# Antibody edits against the trigger factor PPIase domain

The target was the FKBP-type PPIase domain of *Beutenbergia cavernae* trigger factor.

Target sequence (residues unprefixed): GDYVVIDMTATIDGEEVDTVSGVSYEIGSGNMLDGLDEALVGLAADETATFSAPLAGGDRAGEAADVSVTVTAVKVQELP

Starting Fv (heavy chain H:, light chain L:, each numbered sequentially): VH: EVQLVESGGGLVQPGRSLRLSCTASGFTFSDYWMDWVRQAPGKGLEWVAEIKSEANGYHTEYAESVKGRFTISRDDSKSIVYLQMNSLRTEDTALYYCTRAQSSNEISFFGSRMDVWGKGTTVTVSS VL: DIQMTQSPSSVSASVGDRVTITCRASQSISNYLNWYQQKPGKAPKLLIYKADELESGVPSRFSGSGSGTDFTLTISSLQPEDFASYFCQQGLYGPYTFGGGTKVEME

Co-folded model of the target and the binder:
Amino acid sequence: GDYVVIDMTATIDGEEVDTVSGVSYEIGSGNMLDGLDEALVGLAADETATFSAPLAGGDRAGEAADVSVTVTAVKVQELP
Amino acid sequence: EVQLVESGGGLVQPGRSLRLSCTASGFTFSDYWMDWVRQAPGKGLEWVAEIKSEANGYHTEYAESVKGRFTISRDDSKSIVYLQMNSLRTEDTALYYCTRAQSSNEISFFGSRMDVWGKGTTVTVSS
Amino acid sequence: DIQMTQSPSSVSASVGDRVTITCRASQSISNYLNWYQQKPGKAPKLLIYKADELESGVPSRFSGSGSGTDFTLTISSLQPEDFASYFCQQGLYGPYTFGGGTKVEME
């Protein structure tokens, strides 16, 4: 249920293949990459985790990329 | 040549069920994410559902308007994606397109774009 | 869900005109914005992905720009085959919502 703001970079063989920044994501939603929810467990703001995720199609479809995810902000649902 | 052919549309009463099929050819079906997009008569496009490839765990996702009523599934051995539509409502009336999602000629680890579309199959939900 | 607001809803134009269509996302989607063209009675066709990348076979008079929340599709010199409806779509993560569409009509 908690929301984070994240930056992510994917690399294959040391080469950056994709990047995204400033995206709001609900932890546990499963809306993005396999492994992302597990990687985000316990991360605080300005902390980074890495995980491996398979890419979608193209010449290297299904190939695992090294993904670096950095939490830039943590937003929690405030209870009364 | 890359083709998507939808079938299974028809006229049904509200509350009933219908199963759509989409047969794919001309590409390695198991490598691609597959989506359904619908268009009500005279209206714009509405994304309905997506099923990811085996490499991405066959993860599914649904538009809020159909969640709990529709189920997307795939059979990689037959190159078919399905949309099971239960508890149909009049607002589900639309032309339903099967789409190949992904994954361009470039490597990308997330994001979706629909680069191949079928001609659609019409679903009419009317009393 | 990320809401996609597209404007204008329609535009009347002549062959040779420069046409600009805008799309706004309710939250940042980085550059994961797709544009589609739909002619009457036909399925949509992908034109542009990742905001500014032309799909293979798309004429260079089509261009896209933008990042974050504000995006633009431009047709530099409208041709007769360009009279159609155009849709934006956020493609970052699901639900992959579409904008409401813009109909480009002959003046």
């Amino acid at each position: 249920g908690d929301y984070v703001v994240i930056d992510m970079t994917a690399t294959i063989d040391g080469e950056e293949v994709d990047t995204v920044s400033g995206v709001s994501y609900e932890i546990g939603s499963g809306n993005m990459l396999d492994g992302l929810d597990e990687a985000l467990v316990g991360l605080a703001a300005d902390e980074t985790a890495t995980f491996s995720a398979p890419l979608a199609g193209g010449d290297r479809a299904g190939e695992a990329a090294d993904v670096s995810v950095t939490v830039t902000a943590v937003k929690v649902q405030e209870l009364p | 040549e890359v083709q998507l052919v939808e079938s299974g549309g028809g006229l049904v009463q509200p509350g009933r069920s219908l199963r759509l099929s989409c047969t794919a050819s001309g590409f390695t079906f198991s490598d691609y994410w597959m989506d359904w997009v619908r268009q009500a008569p005279g209206k714009g496009l509405e994304w309905v559902a997506e099923i990811k490839s085996e490499a991405n765990g066959y993860h599914t996702e649904y538009a809020e308007s159909v969640k709990g009523r529709f189920t997307i599934s795939r059979d990689d051995s037959k190159s078919i994606v399905y949309l099971q539509m239960n508890s149909l409502r009049t607002e589900d009336t639309a032309l339903y397109y099967c789409t190949r999602a992904q994954s361009s000629n470039e490597i990308s680890f997330f994001g979706s774009r629909m680069d191949v579309w079928g001609k659609g199959t019409t679903v009419t939900v009317s009393s | 869900d990320i809401q996609m607001t597209q404007s204008p809803s329609s535009v009347s134009a002549s062959v040779g005109d420069r046409v600009t269509i805008t799309c706004r996302a309710s939250q940042s989607i980085s550059n994961y914005l797709n544009w589609y063209q739909q002619k009457p009675g036909k399925a949509p066709k992908l034109l542009i992905y990742k905001a500014d990348e032309l799909e293979s076979g798309v004429p260079s008079r089509f261009s896209g720009s933008g990042s974050g929340t504000d995006f633009t599709l431009t047709i530099s010199s409208l041709q007769p085959e360009d009279f159609a409806s155009y849709f934006c779509q956020q493609g970052l993560y699901g639900p992959y919502t579409f904008g409401g569409g813009t109909k480009v009509e002959m003046e």

All structures and effects on binding described here were predicted by computation, not measured in a laboratory.

## L:S30I + L:G94T

L:S30 in CDR-L1 grazed target V20, and L:G94 in CDR-L3 grazed N31. Predicted affinity decreased relative to the start, which remained the current lead. No reliable pose emerged, so contacts could not explain the result.

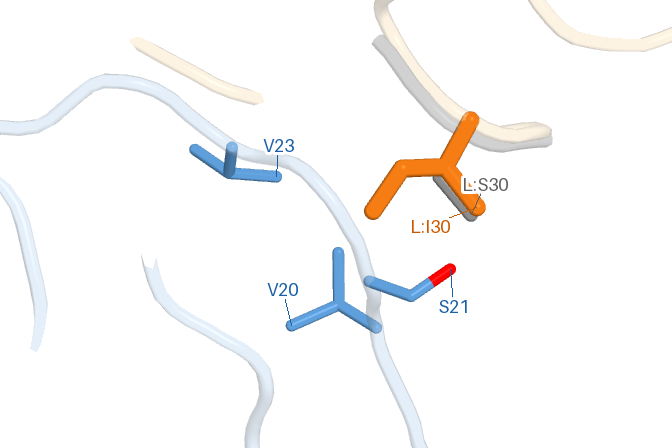
L:S30I overlaid on the earlier pose near V20, S21 and V23, with the old side chain gray, the new orange and target residues blue. Only one of the repeated predictions is pictured each time, with dashes for its possible hydrogen bonds; the text follows the consensus of the predictions, so the two can differ.

## L:L92G + L:Y93Q

In CDR-L3, L:L92 lay against V23 and M32, while L:Y93 contacted N31 and M32 and hydrogen-bonded to the S24 backbone. The calculation disfavored the pair. The design could not be placed confidently, perhaps because it had lost hydrophobic cover for M32.

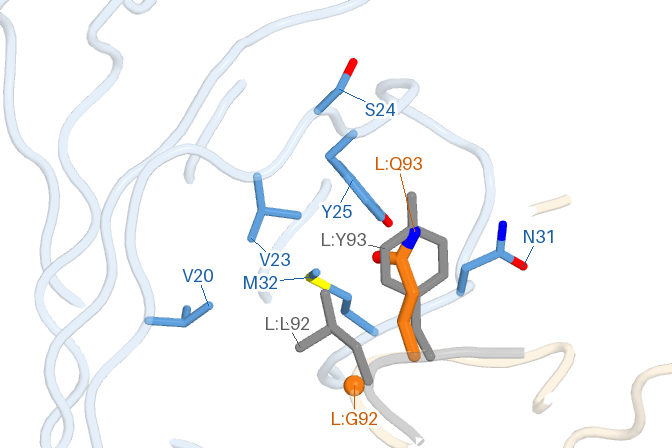
L:L92G + L:Y93Q overlaid on the earlier pose near target V23, S24, N31 and M32.

## H:S108G + L:Y93M

H:S108 in CDR-H3 hydrogen-bonded to D18 and the A56 backbone; L:Y93 touched S24, N31 and M32. This design was superior by the score and became the current lead. H:G108 only brushed D18, while L:M93 settled against Y25, N31 and M32. Elsewhere, H:F110 gained A10 and V67, and H:I107 left V17 and L55. Flexible glycine may have let the loop seat deeper, though neither edit was isolated.

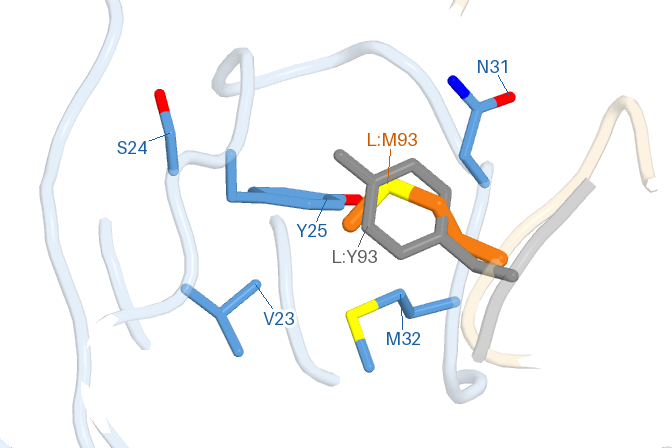
L:Y93M beside target Y25, N31 and M32.

## H:D31N + H:F109L

H:D31 in CDR-H1 rested on A61. H:F109 in CDR-H3 contacted A10, D18, L33, L55, A65 and V67, with a backbone hydrogen bond to D18. Predicted affinity was essentially unchanged, and the edits were not kept. H:N31 added a backbone bond to G58. H:L109 retained the D18 bond and touched A10, L33, A53 and L55, suggesting that leucine could also serve this hydrophobic patch.

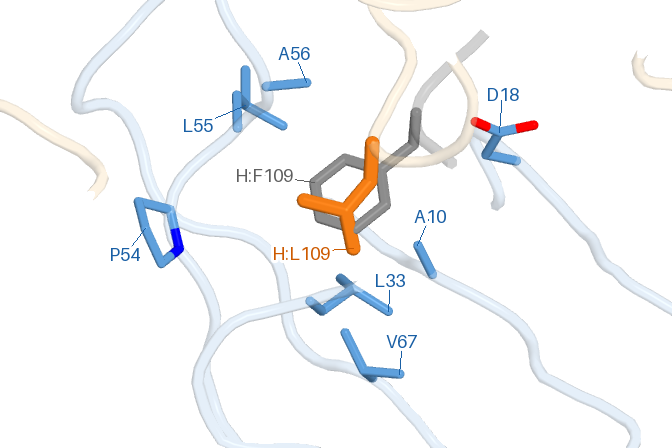
H:F109L among target A10, D18, L33, L55 and V67.

## H:G108S + H:F109D

H:G108 skimmed D18, and H:F109 covered the hydrophobic patch. Together, the edits were expected to hurt binding. The restored serine bonded to D18, but H:D109 kept only L33 and L55, and H:F110 lost its D18 bond. Placing a charge among nonpolar side chains was the likely cost.

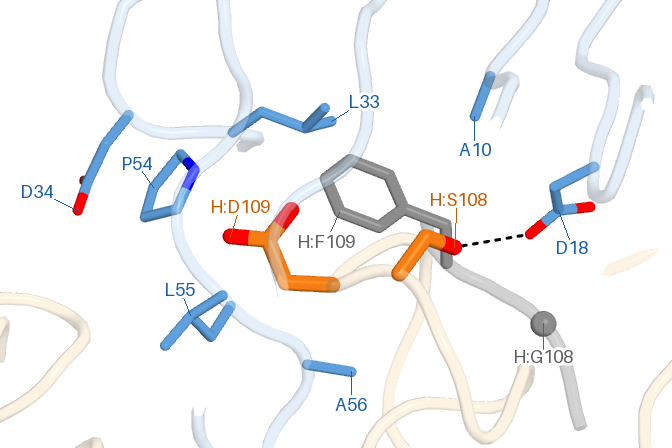
H:G108S + H:F109D near target D18, L33 and L55, with the old binder overlaid on the new pose.

## H:F110Y

H:F110 in CDR-H3 sat among M8, A10, D18, T19, V20, L33 and V67, its backbone bonded to D18. Adding a hydroxyl was predicted to be harmful. The pose shifted, tyrosine merely grazed M32, and H:F109 lost L55 and A65. The largely nonpolar pocket probably offered the hydroxyl neither room nor a partner.

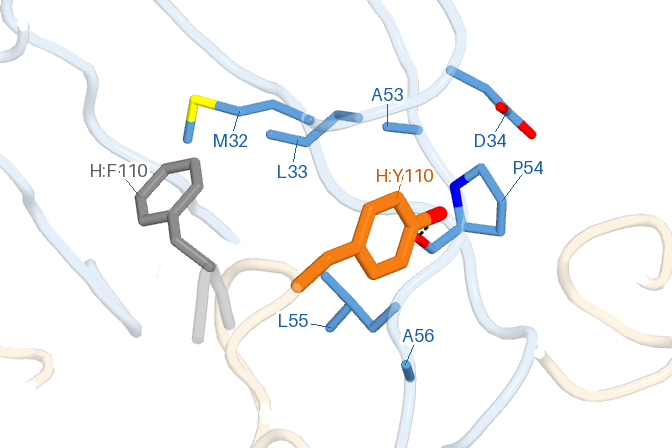
H:F110Y near target M32, L33, D34 and L55.

## H:F110H

Histidine replaced the same phenylalanine between M8, V20 and L33. The design was inferior by the score. H:H110 held no stable contact, and although H:F109 reached M8 and T9, the salt bridge from L:K50 to D18 disappeared. A smaller, polar ring apparently suited the pocket poorly.

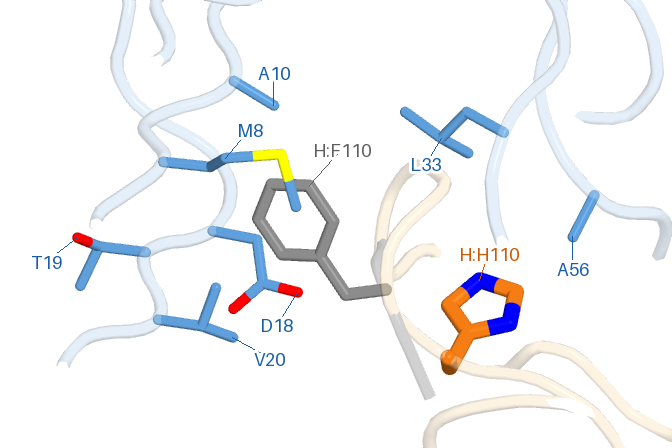
H:F110H with target M8, A10, D18, V20 and L33.

## H:F110M + L:S30R

H:F110 filled its pocket, and L:S30 leaned on V20 at the rim. Predicted affinity decreased sharply, and the pose was uncertain. Losing the flat ring or putting a bulky charge beside V20 could each have contributed.

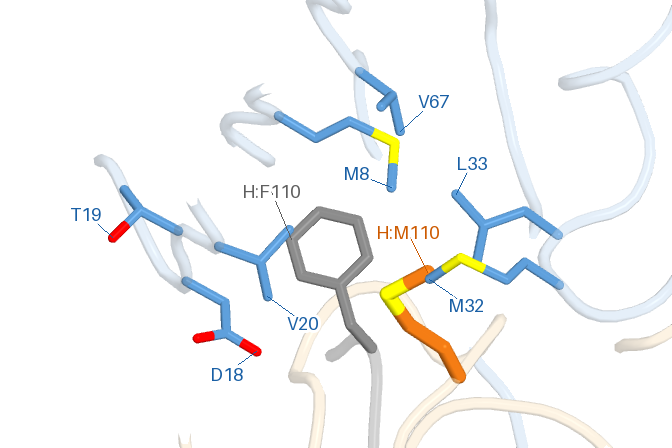
H:F110M overlaid on the earlier pose among target M8, V20, L33 and V67.

## H:N56S + L:S30V

H:N56 in CDR-H2 lightly touched D34, P54 and A56, while L:S30 contacted V20. The calculation favored this design, making it the current lead. H:S56 grazed D34, and L:V30 brushed V20, S21 and V23. Valine may have matched the nearby target valines, but such faint contacts did not establish which edit helped.

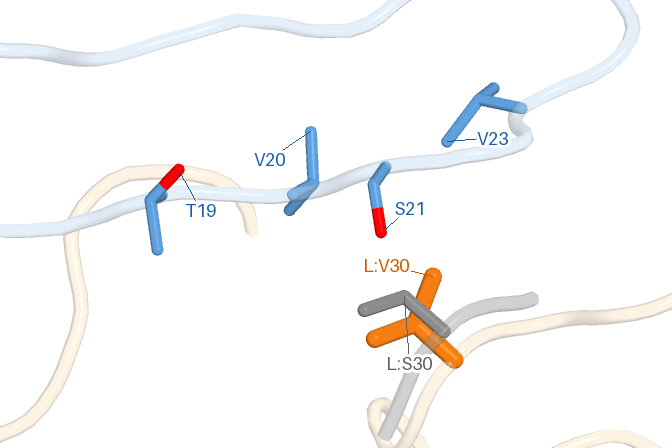
L:S30V near target T19, V20, S21 and V23.

## H:G108Y + L:Q27N

H:G108 made marginal contact with D18, and L:Q27 in CDR-L1 hydrogen-bonded to the S24 backbone. The pair was predicted to be harmless but no better, and was dropped. Tyrosine also only grazed D18, the shorter asparagine lost the S24 bond, and H:S104 gained bonds to the A56 and G57 backbones. Gains and losses may have cancelled.

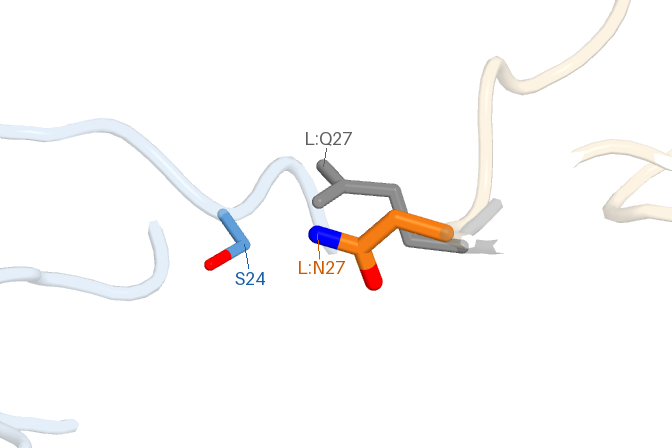
L:Q27N beside target S24.

## H:I107D

In the current lead, H:I107 in CDR-H3 had no persistent target contact. With aspartate, predicted affinity increased greatly, and the edit was carried forward. H:D107 likewise had no steady partner, but H:K52 formed a salt bridge with D34, H:S104 a backbone bond with A56, and H:E106 a contact with R60. The benefit seemed indirect: replacing an idle hydrophobe with a readily solvated residue may have encouraged a better loop conformation.

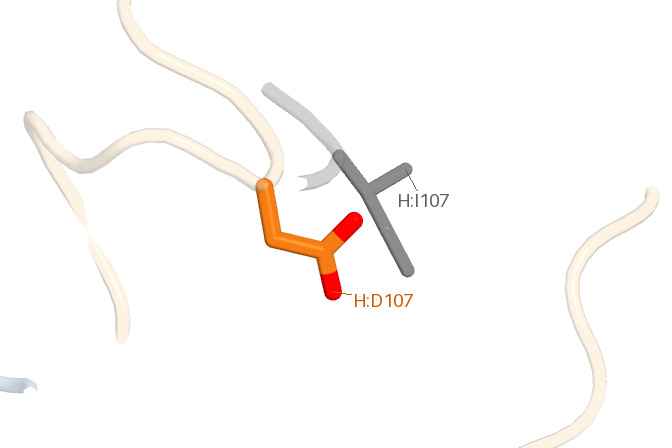
H:I107D, with no target residue close enough to draw.

## H:E106Q + L:L92V

H:E106 in CDR-H3 formed a salt bridge with R60, and L:L92 covered V23 and M32. The design was far inferior by the score. Neutral H:Q106 released R60, L:V92 scarcely reached M32, and the H:K52 bridge to D34 broke. Both lost charge pairing and shorter hydrophobic reach plausibly mattered.

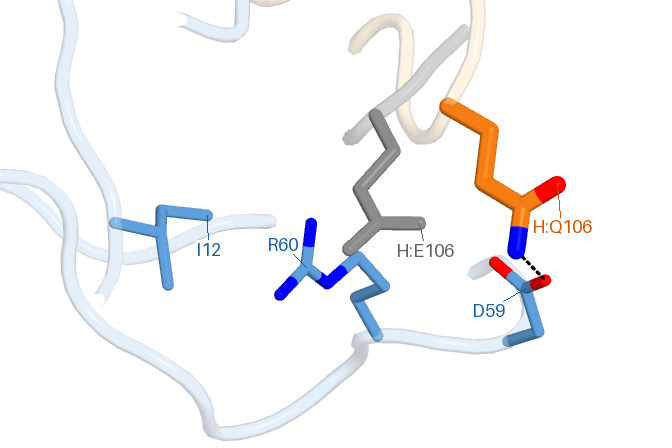
H:E106Q near target I12, D59 and R60.

## L:Y32N + L:M93T

L:Y32 in CDR-L1 hydrogen-bonded to D18 and lay against V20; L:M93 touched N31 and M32. These edits were strongly disfavored by the calculation. L:N32 only skimmed V20, and L:T93 kept just M32. L:K50 regained its D18 salt bridge, while H:K52 lost its bridge to D34. The smaller side chains probably left this surface underfilled.

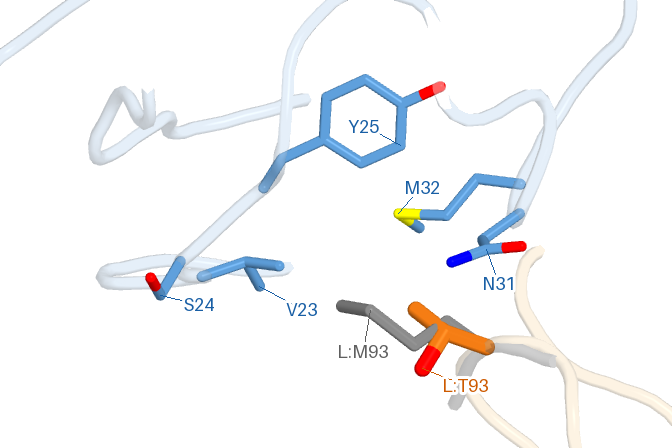
L:M93T beside target Y25, N31 and M32.

## H:F110L

H:F110 still occupied the pocket lined by M8, A10, V20, L33 and V67. Leucine was predicted to be very harmful. It contacted only M32, and both H:K52 and H:H59 lost their bonds to D34. Hydrophobicity alone appeared insufficient without the phenyl ring's size and shape.

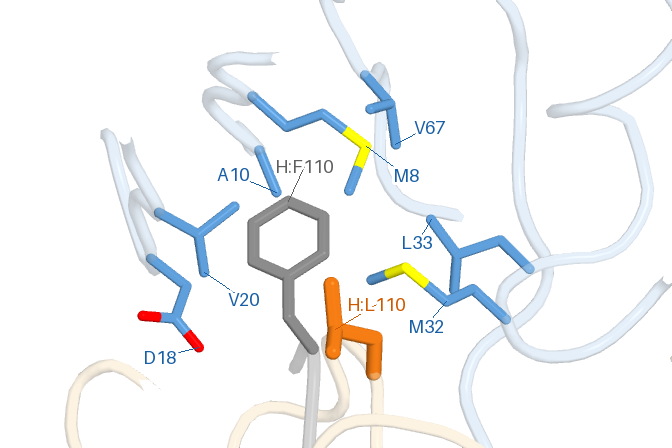
H:F110L with target M8, V20, M32, L33 and V67.

## H:A55I + L:Q27Y

H:A55 in CDR-H2 brushed P54, L55 and G62, and L:Q27 bonded to the S24 backbone. A large decrease in predicted affinity followed. H:I55 packed against P54, A61 and G62, whereas L:Y27 found no lasting contact. The S24 bond had been lost earlier without net cost, so the contacts did not readily explain this drop.

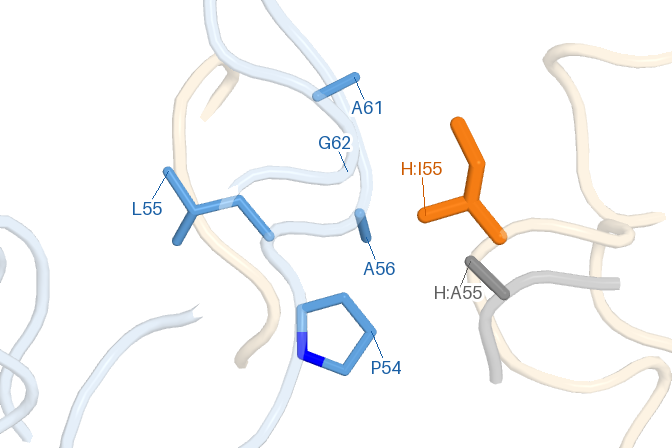
H:A55I near target P54, L55, A61 and G62.

## H:S56H + H:N105V

H:S56 grazed D34 and P54, and H:N105 in CDR-H3 grazed L55 and A56. The combination was expected to hurt binding. H:H56 bonded to the P54 backbone and touched A56, while H:V105 met V17 and L55. However, H:K52 lost its D34 bridge and H:E106 its packing against R60, which may have outweighed the additions.

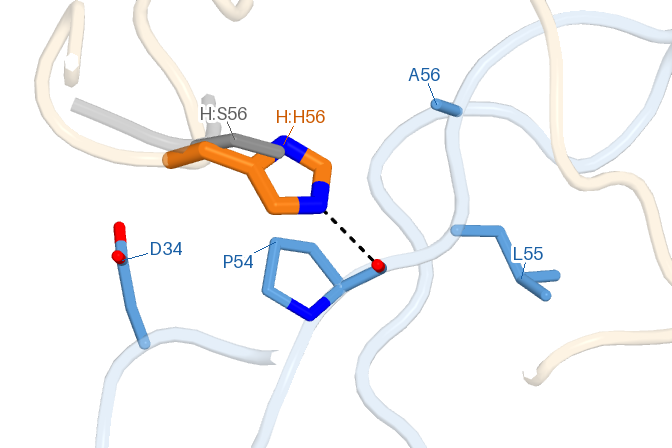
H:S56H beside target D34, P54, L55 and A56.

## H:F109N

H:F109 contacted A10, D18, L33, L55, A65 and V67. The calculation disfavored asparagine. It preserved the D18 bond and added one to the P54 backbone, but packed only against L33 and L55; the H:K52 bridge also vanished. As with aspartate, a polar group seemed a poor exchange for hydrophobic coverage.

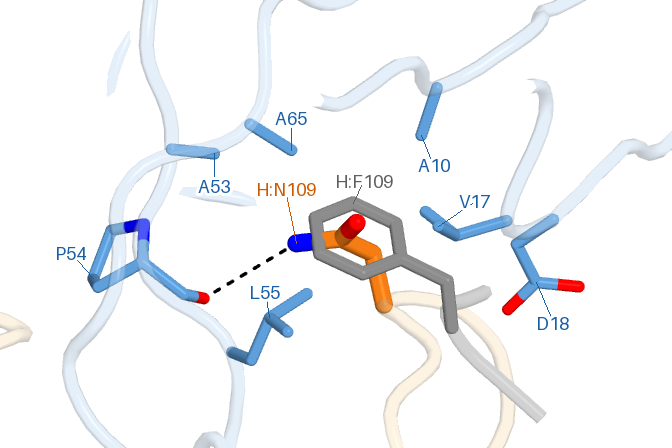
H:F109N among target A10, D18, P54, L55 and A65.

## Overall best design

The best design carried H:N56S + H:I107D + H:S108G + L:S30V + L:Y93M. It was far superior to the start by the score, with a confidently predicted interface.

Final sequence: VH: EVQLVESGGGLVQPGRSLRLSCTASGFTFSDYWMDWVRQAPGKGLEWVAEIKSEASGYHTEYAESVKGRFTISRDDSKSIVYLQMNSLRTEDTALYYCTRAQSSNEDGFFGSRMDVWGKGTTVTVSS VL: DIQMTQSPSSVSASVGDRVTITCRASQSIVNYLNWYQQKPGKAPKLLIYKADELESGVPSRFSGSGSGTDFTLTISSLQPEDFASYFCQQGLMGPYTFGGGTKVEME

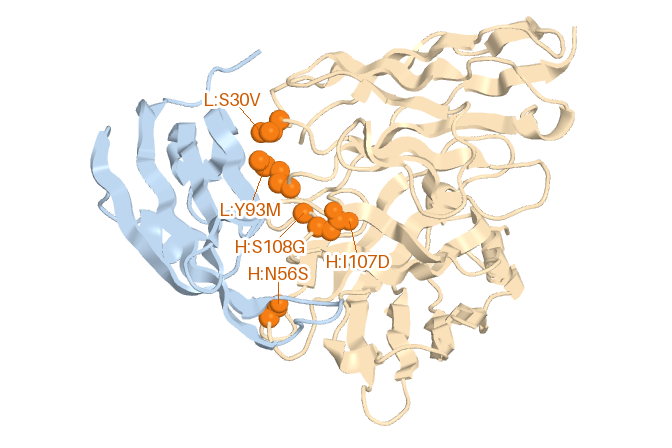
The final complex, with the target pale blue, the binder pale orange and side chains changed from the start as orange spheres.

## What the predictions favor

The predictions favored a hydrophobic CDR-H3 core with backbone bonds to D18. H:F110 was the strictest requirement, as tyrosine, histidine and leucine each lowered predicted affinity alone. H:F109 appeared to accept leucine, in a paired edit, but not polar or charged residues.

Around this core, they favored aspartate over isoleucine at H:107, and salt bridges from H:K52 to D34 and H:E106 to R60. On the light chain, they favored L:Y32 against D18 and V20, with sizeable nonpolar residues, L:L92 and L:M93, over M32. Evidence for these light-chain positions, and for H:S56, H:G108 and L:V30, came only from paired edits.

The predictions argued against adding polarity to the core, shrinking the side chains over M32, or gaining peripheral contacts at the expense of the charge pairs.